# Designing a helical minibinder for a Pseudomonas response regulator

The target is a response regulator receiver protein from Pseudomonas, and the sequence used here may represent just one domain.

Target sequence: MDNRFPLKKLVVVIEDDAAIRMLVEDMMTDFFSRCVAFPTADEGLQYLASVQGVCDLVIADYGVPGALTGADLLKEVKQRWPGVPSILTSGYASEVIEIPPHVLYLQKPWSMEALSQAVRQVSFNPL

Starting binder, 75 residues: QEHEERFDRKVEVTRSQLIRFLRELLKLLRRANGSEEERERFRKKRRRYKEIFREFRRYVRRAERRRRRRRRRRR

Predicted structure:
Amino acid sequence: MDNRFPLKKLVVVIEDDAAIRMLVEDMMTDFFSRCVAFPTADEGLQYLASVQGVCDLVIADYGVPGALTGADLLKEVKQRWPGVPSILTSGYASEVIEIPPHVLYLQKPWSMEALSQAVRQVSFNPL
Amino acid sequence: QEHEERFDRKVEVTRSQLIRFLRELLKLLRRANGSEEERERFRKKRRRYKEIFREFRRYVRRAERRRRRRRRRRR
Repeated sequence: MDNRFPLKKLVVVIEDDAAIRMLVEDMMTDFFSRCVAFPTADEGLQYLASVQGVCDLVIADYGVPGALTGADLLKEVKQRWPGVPSILTSGYASEVIEIPPHVLYLQKPWSMEALSQAVRQVSFNPL
Repeated sequence: QEHEERFDRKVEVTRSQLIRFLRELLKLLRRANGSEEERERFRKKRRRYKEIFREFRRYVRRAERRRRRRRRRRR
């Protein structure tokens, strides 16, 4: 129903919980023709490097396993591929963690509509 | 100790997020009983939603096992 605008090409999702990851992937089919999801920010960064940052949105959860947090990933994305929009999700209040200045922040638990609105804002109605 | 506290907070946040998603998915399922277009969308997504529910149940079982282990240690 809400698929009447042209889809973007690619979103990269970092989320370590399989159920949340699957629902986010399903939601992304309304906006992007392809969604690639990883349980760690380390794998996400490797993938982004392999496609030389050709990506329409990165959505990353802060607290994922591995060496990088989601915030670390999004700082790297800003440095290497500054045109790629970013959404950071976390269970922490914004005052408790260092949020990179370029990201839209969603505190968990967020609604499906809140994520959809964030995607529209950062990828389809850029400021 | 810091790692254990961070893991416990992550588990609780994940549970809260999944509960919100479950409520929202149930709303979508109720709407799918309305119009024919909504019912067709539901049929196409039903297998995906069953997978999501299965993963949610796995998460709940893991959380229950961790709570039981912590209770035994505290005794």

The site spans a target helix bearing A19, I20, M22, L23 and D26, nearby loops containing D16, D17, G91 and Y92, and the stretch from K108 to M112. The binder lays two helices across it. All structures and binding effects described here are computed, not measured. Each mutant is made from, and compared with, the best design so far, called the working design.

## T14H + E24D

In the binder's first helix, T14 rests against target D17, while E24 touches target S111 and M112 and hydrogen-bonds to the M112 backbone. The mutant ranks about the same, so the starting binder remains the working design. Histidine adds contact with target I20 and aspartate preserves the glutamate's contacts, but interactions lost at binder K10 and R20 may offset any gain.

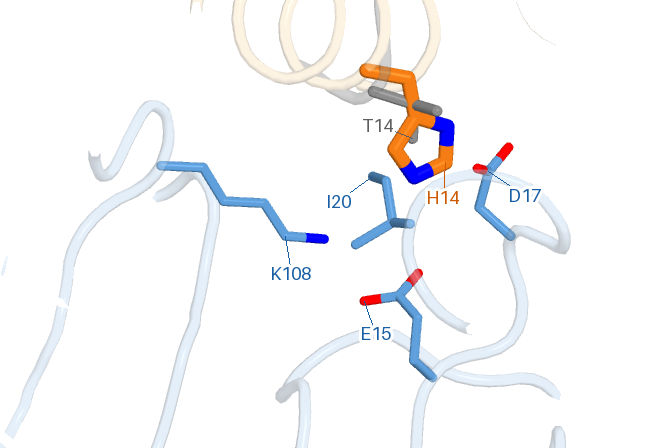
T14H near target D17 and I20, with the old side chain gray, the new one orange and target residues blue. Each close-up shows one of several predicted models, with close polar atoms joined by dashes; a bond that most other predictions lack is treated as absent in the text.

## K10R + F21L

Binder K10 forms salt bridges with target D16 and D61. Further along the first helix, F21 lies against target I20, L23, W110 and M112. This pair is predicted to diminish binding sharply and is discarded. No reliable bound arrangement emerges, so neither the bulkier charged group nor the smaller hydrophobic side chain can be singled out.

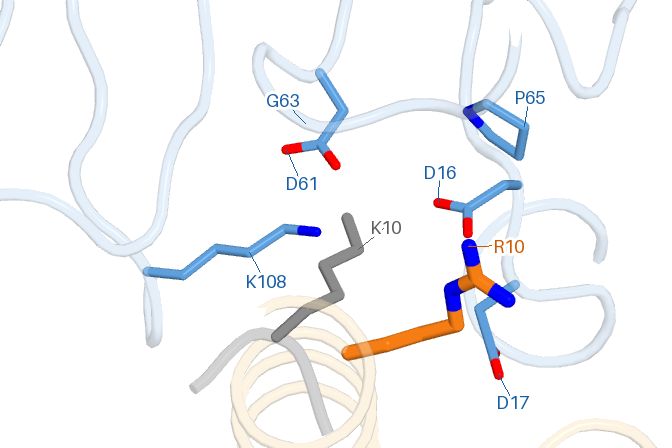
K10R laid onto the earlier pose, near target D16, D61 and K108.

## V13I + K45R

Binder V13 sits against target G91 and K108, and K45, in the second helix, pairs with target D26. The mutant is predicted to bind more tightly and becomes the working design. Isoleucine keeps valine's partners, while arginine forms salt bridges with both D26 and D30 of the target. Its broad guanidinium group plausibly suits these neighboring carboxylates, although isoleucine's extra carbon may also contribute.

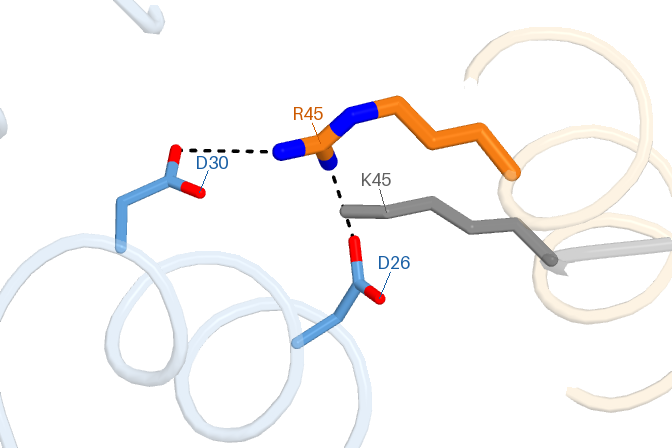
K45R beside target D26 and D30.

## R20Y + R45Q

Binder R20 touches target P109 and S111 and hydrogen-bonds to the P109 backbone; R45 bridges target D26 and D30. The mutant ranks far worse and is set aside. The model cannot place it with confidence. Both substitutions remove positive charge, and glutamine cannot form salt bridges, but their separate effects are unknown.

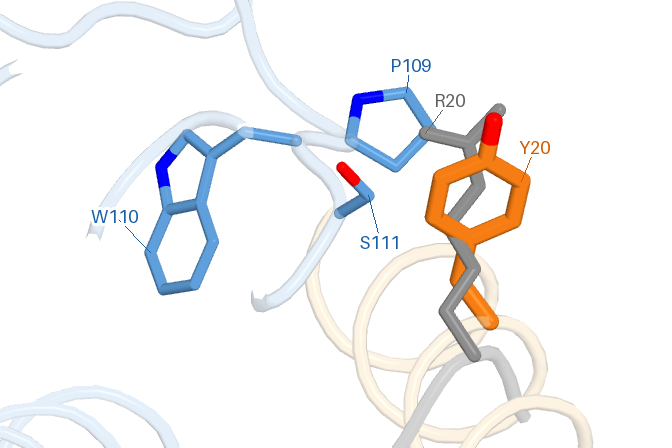
R20Y near target P109, W110 and S111.

## L18K + R41M

Binder L18 only grazes target A19, and R41 has no consistent partner. The modelled interface deteriorates, so neither substitution is kept. Lysine gains a salt bridge with target D17 and touches I20, while methionine brushes target D30. However, binder T14 loses its hold on D17 and I20, suggesting that lysine displaces existing interactions.

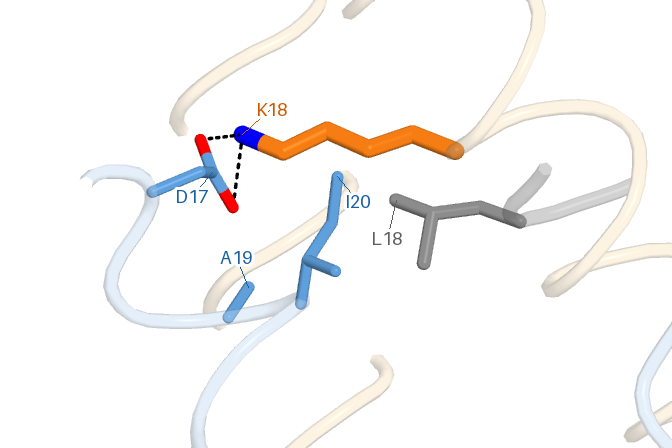
L18K among target D17, A19 and I20.

## T14R + L18F

Binder T14 now hydrogen-bonds to target D17 and touches I20, with L18 at the edge of target A19. Binding is predicted to weaken, and the working design stands. Arginine forms salt bridges with target D16 and D17, but phenylalanine finds no steady contact and binder F21 leaves target M112. The added charge pairing may not repay the lost packing.

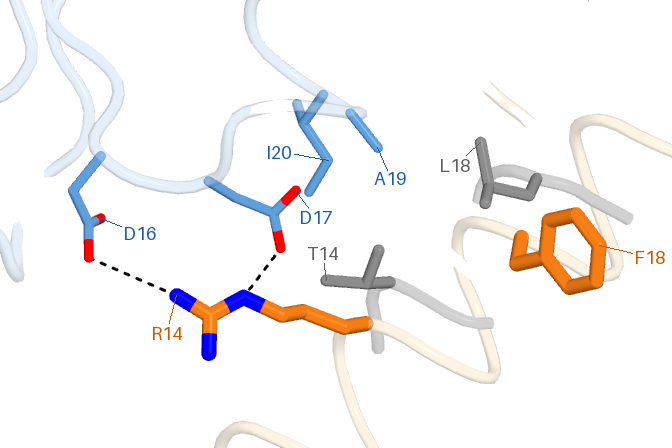
T14R and L18F near target D16, D17, A19 and I20.

## F21W + I52L

Binder F21 contacts target L23 and M112, while I52, in the second helix, covers target A19, M22 and L23. A large drop in predicted binding rules this mutant out. Tryptophan retains the ring's partners, and leucine loses L23. These modest differences do not explain so large a decline, though side-chain shape may matter.

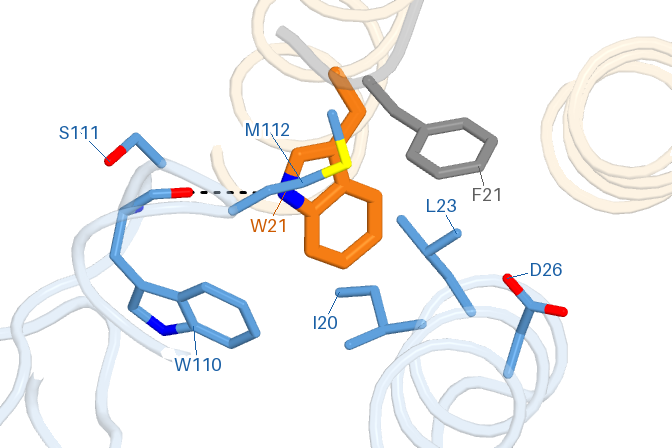
F21W near target L23, W110 and M112.

## F21L + R41F

Here the substitution of binder F21, which lies on target L23 and M112, accompanies a change at the unengaged R41. The mutant ranks worse and is not retained. Leucine touches target L23 and W110 but not M112, and the new phenylalanine finds no regular partner. Binder T14 and S16 also lose contacts, so a smaller residue at 21 may alter how the helix sits.

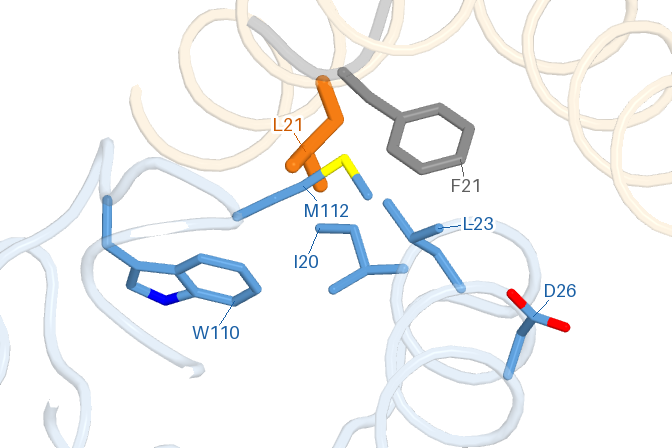
F21L near target L23, W110 and M112.

## I13W

Binder I13 nestles against target G91 and K108. Tryptophan is predicted to diminish binding greatly, and isoleucine stays. The mutant has no dependable docked structure. Since valine and isoleucine both fit, the likely explanation is that an indole ring is too large for this close approach to the target's loops.

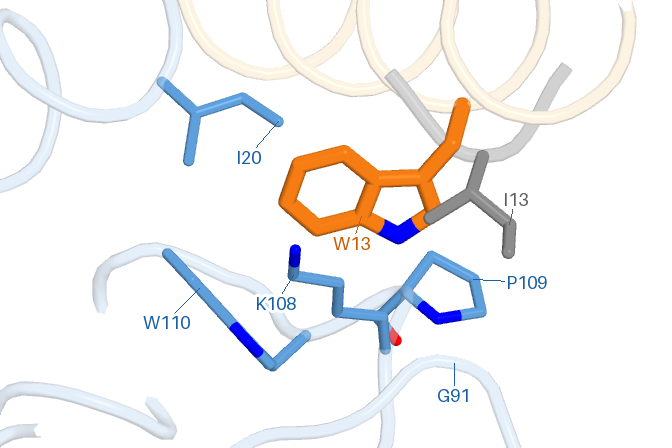
I13W near target G91, K108 and P109.

## Q17N

Binder Q17 lies among target I20, L23, P109 and W110, hydrogen-bonding to the W110 backbone. Asparagine is predicted to boost binding and is carried forward. It preserves that bond and gives up contact with L23. Meanwhile, binder F21 reaches target M27, L25 reaches target M112, and E24 bonds to the target's E113 backbone. The shorter amide probably lets the first helix settle closer.

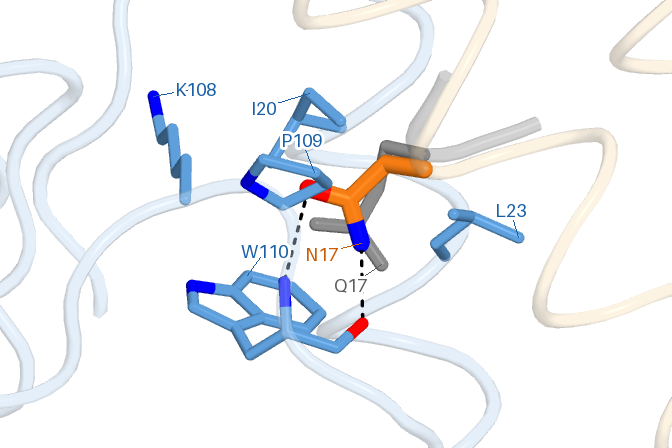
Q17N among target I20, L23, P109 and W110.

## R45H

Binder R45 forms salt bridges with target D26 and D30 and also hydrogen-bonds to the D26 backbone. The modelled interface deteriorates markedly, so arginine is retained. Histidine loses these interactions and touches target M112 instead. Shorter and mostly uncharged, it appears poorly suited to the acidic patch, even though binder K44 picks up a salt bridge to D30.

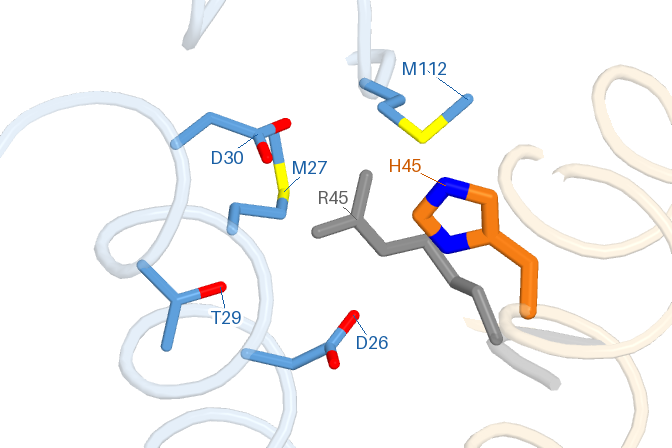
R45H near target D26, D30 and M112.

## K10H + T14V

Binder K10 pairs with target D16, while T14 hydrogen-bonds to target D17 and touches I20. This mutant ranks much worse and is dropped. Its position on the target is unresolved. Histidine largely removes a charge and valine removes a hydroxyl, so either could weaken contact with the acidic loop.

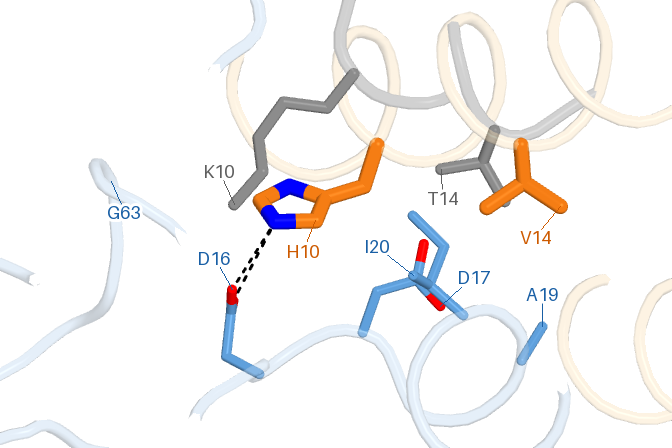
T14V and K10H near target D16, D17 and I20.

## F21Y

The ring of binder F21 now contacts target L23, M27, W110, S111 and M112. With tyrosine, the binder is predicted to bind more weakly, and phenylalanine remains. The new ring keeps L23, M27 and M112 but loses W110 and S111. Its hydroxyl probably shifts the ring within a largely nonpolar pocket.

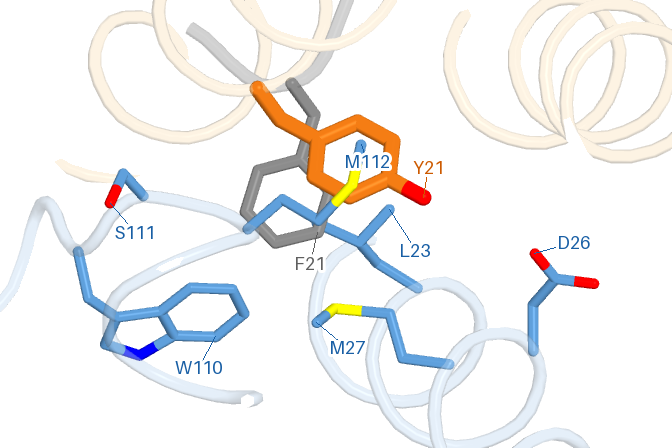
F21Y among target L23, M27, W110 and M112.

## F21L + R48K

Binder F21 occupies that same pocket, and R48 leans on target D26 from the second helix. Predicted binding falls steeply, and the pair is rejected. No trustworthy complex is obtained. Leucine may underfill the pocket, but an effect of the lysine cannot be excluded.

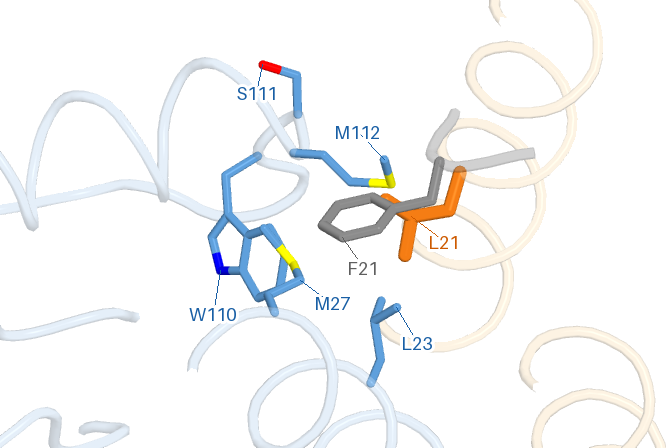
F21L near target L23, M27, W110 and M112.

## R45M + I52W

Binder R45 engages target D26 and D30, and I52 rests on target A19 and M22. The mutant ranks far below the working design, which is unchanged. Methionine touches target D26 and M27 but cannot form salt bridges. Tryptophan contacts target M22 and L23 and hydrogen-bonds to D26, while it and binder F56 no longer touch target A19. Lost charge and added bulk may both contribute.

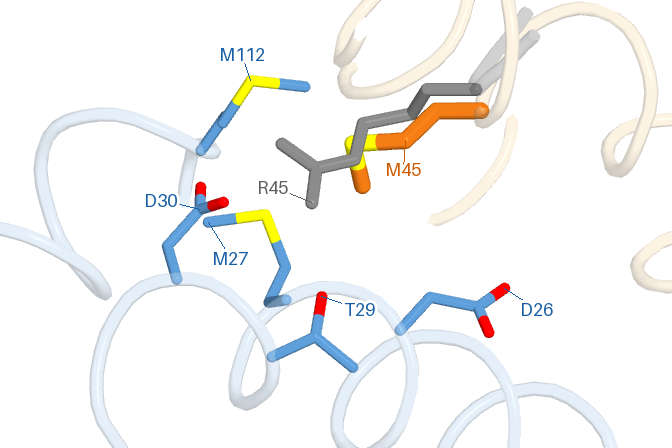
R45M near target D26, M27 and D30.

## T14W + L25W

Binder T14 sits against target D17 and I20, and L25 touches target M112. The two tryptophans are predicted to diminish binding severely and are not adopted. The model finds no convincing placement. Large rings may crowd the first helix away from the target, although neither is tested alone.

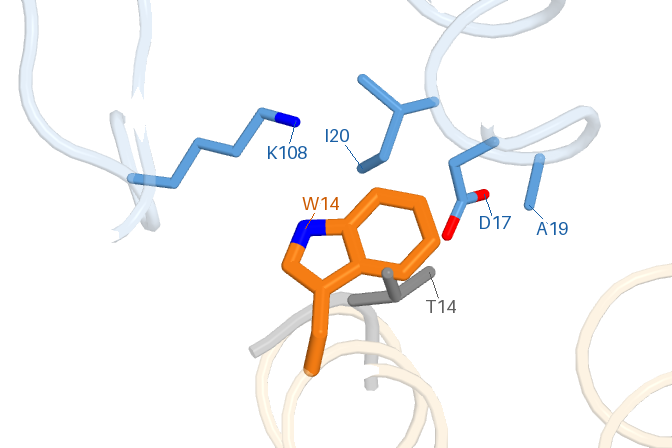
T14W laid onto the earlier pose, near target D17, A19 and I20.

## R20I + F21L

Binder R20 hydrogen-bonds to the backbone of target P109, next to F21 in its pocket. The modelled interface deteriorates substantially, and both original residues stay. Isoleucine still touches target P109 and S111, but the hydrogen bond disappears. Leucine keeps most of the ring's partners but misses target M27. Losing a polar anchor and pocket filling together could account for the decline.

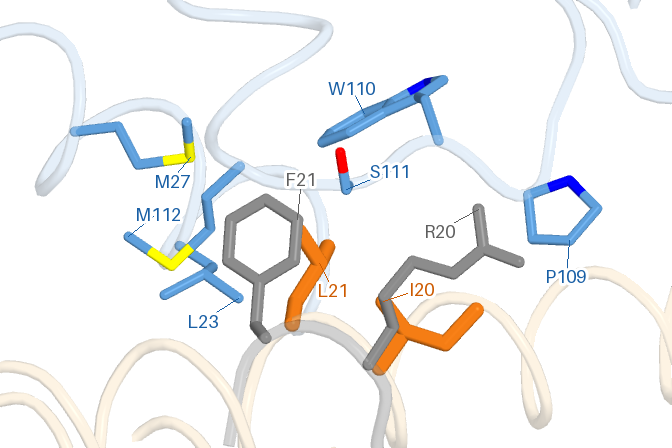
F21L and R20I near target L23, M27, P109 and M112.

## R6E + Y59R

Neither binder R6, in the first helix, nor Y59, in the second, makes steady contact with the target. The mutant is predicted to bind more tightly and takes over as the working design. Glutamate hydrogen-bonds to target Y92, and binder R9 regains contact with that ring. The new arginine only skims target D17, A18 and A19, and binder K10 loses its salt bridge to target D16. Anchoring at Y92 is a plausible benefit, but the substitutions' contributions are not separated.

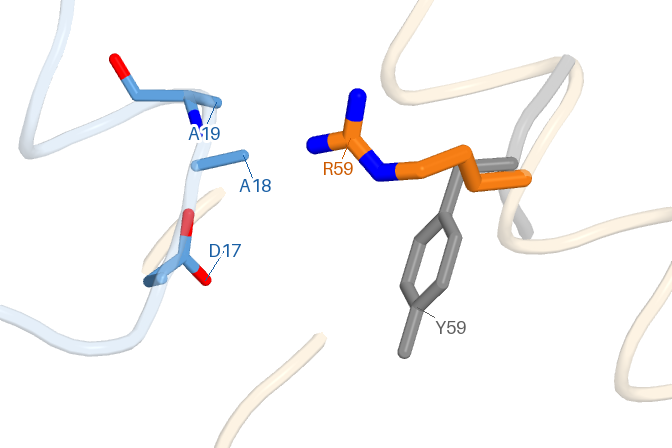
Y59R near target D17, A18 and A19.

## V11A + F21D

Binder V11 has no lasting target contact, whereas F21 remains among target L23, M27, W110, S111 and M112. The mutant ranks far worse and is discarded. It cannot be docked with any certainty. A small, charged aspartate in the nonpolar pocket is the likelier cause, though alanine could affect the binder's own packing.

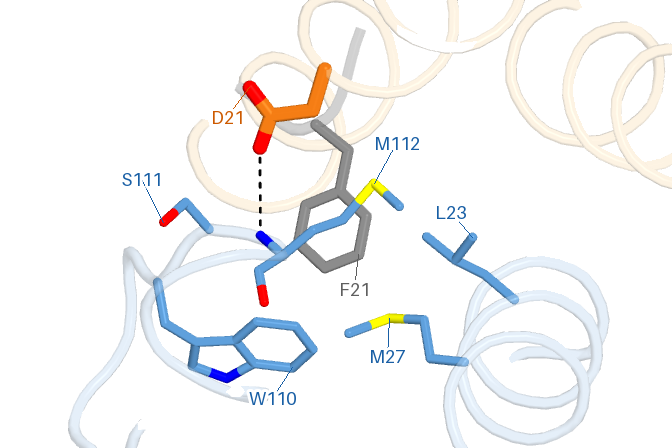
F21D near target L23, M27, W110 and M112.

## The resulting design

The best design carries R6E + V13I + Q17N + K45R + Y59R. It ranks far better than the starting binder, and its interface is predicted with confidence.

Final sequence: QEHEEEFDRKVEITRSNLIRFLRELLKLLRRANGSEEERERFRKRRRRYKEIFREFRRRVRRAERRRRRRRRRRR

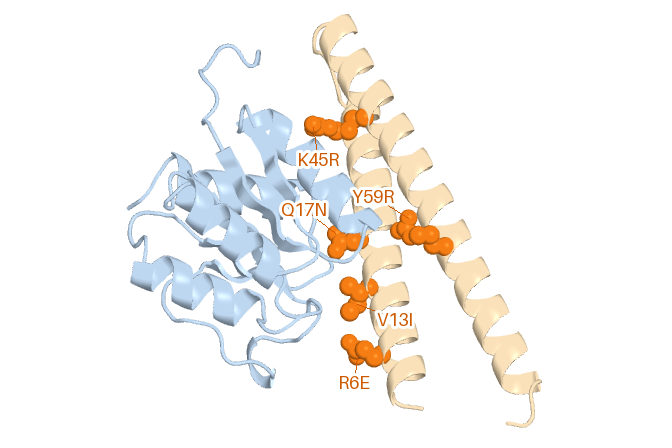
The final complex, with the target pale blue, the binder pale orange and side chains that differ from the start as orange spheres.

## What the target wants from a binder

Along the first helix, the predictions favor a close fit. Phenylalanine at binder position 21 suits the pocket lined by target L23, M27, W110 and M112. Every mutant replacing it ranks worse, although only tyrosine is tested alone. Position 17 favors the short amide of asparagine, bonded to the target's W110 backbone, and position 13 favors a compact aliphatic residue over tryptophan. Binder R20 and E24 supply further hydrogen bonds to the target backbone, while T14 bonds to target D17.

On the second helix, the predictions favor a long, positively charged residue at 45, with arginine reaching target D26 and D30. Binder R48 supports it at D26, and I52 covers target A19 and M22. At the margins, binder E6 and R59 are favored as a pair, with E6 bonding to target Y92.

The changes to avoid are added bulk at 13, polar groups at 21 and loss of charge at 45. New salt bridges near target D16 and D17 bring no predicted gain in the mutants where existing packing is also lost.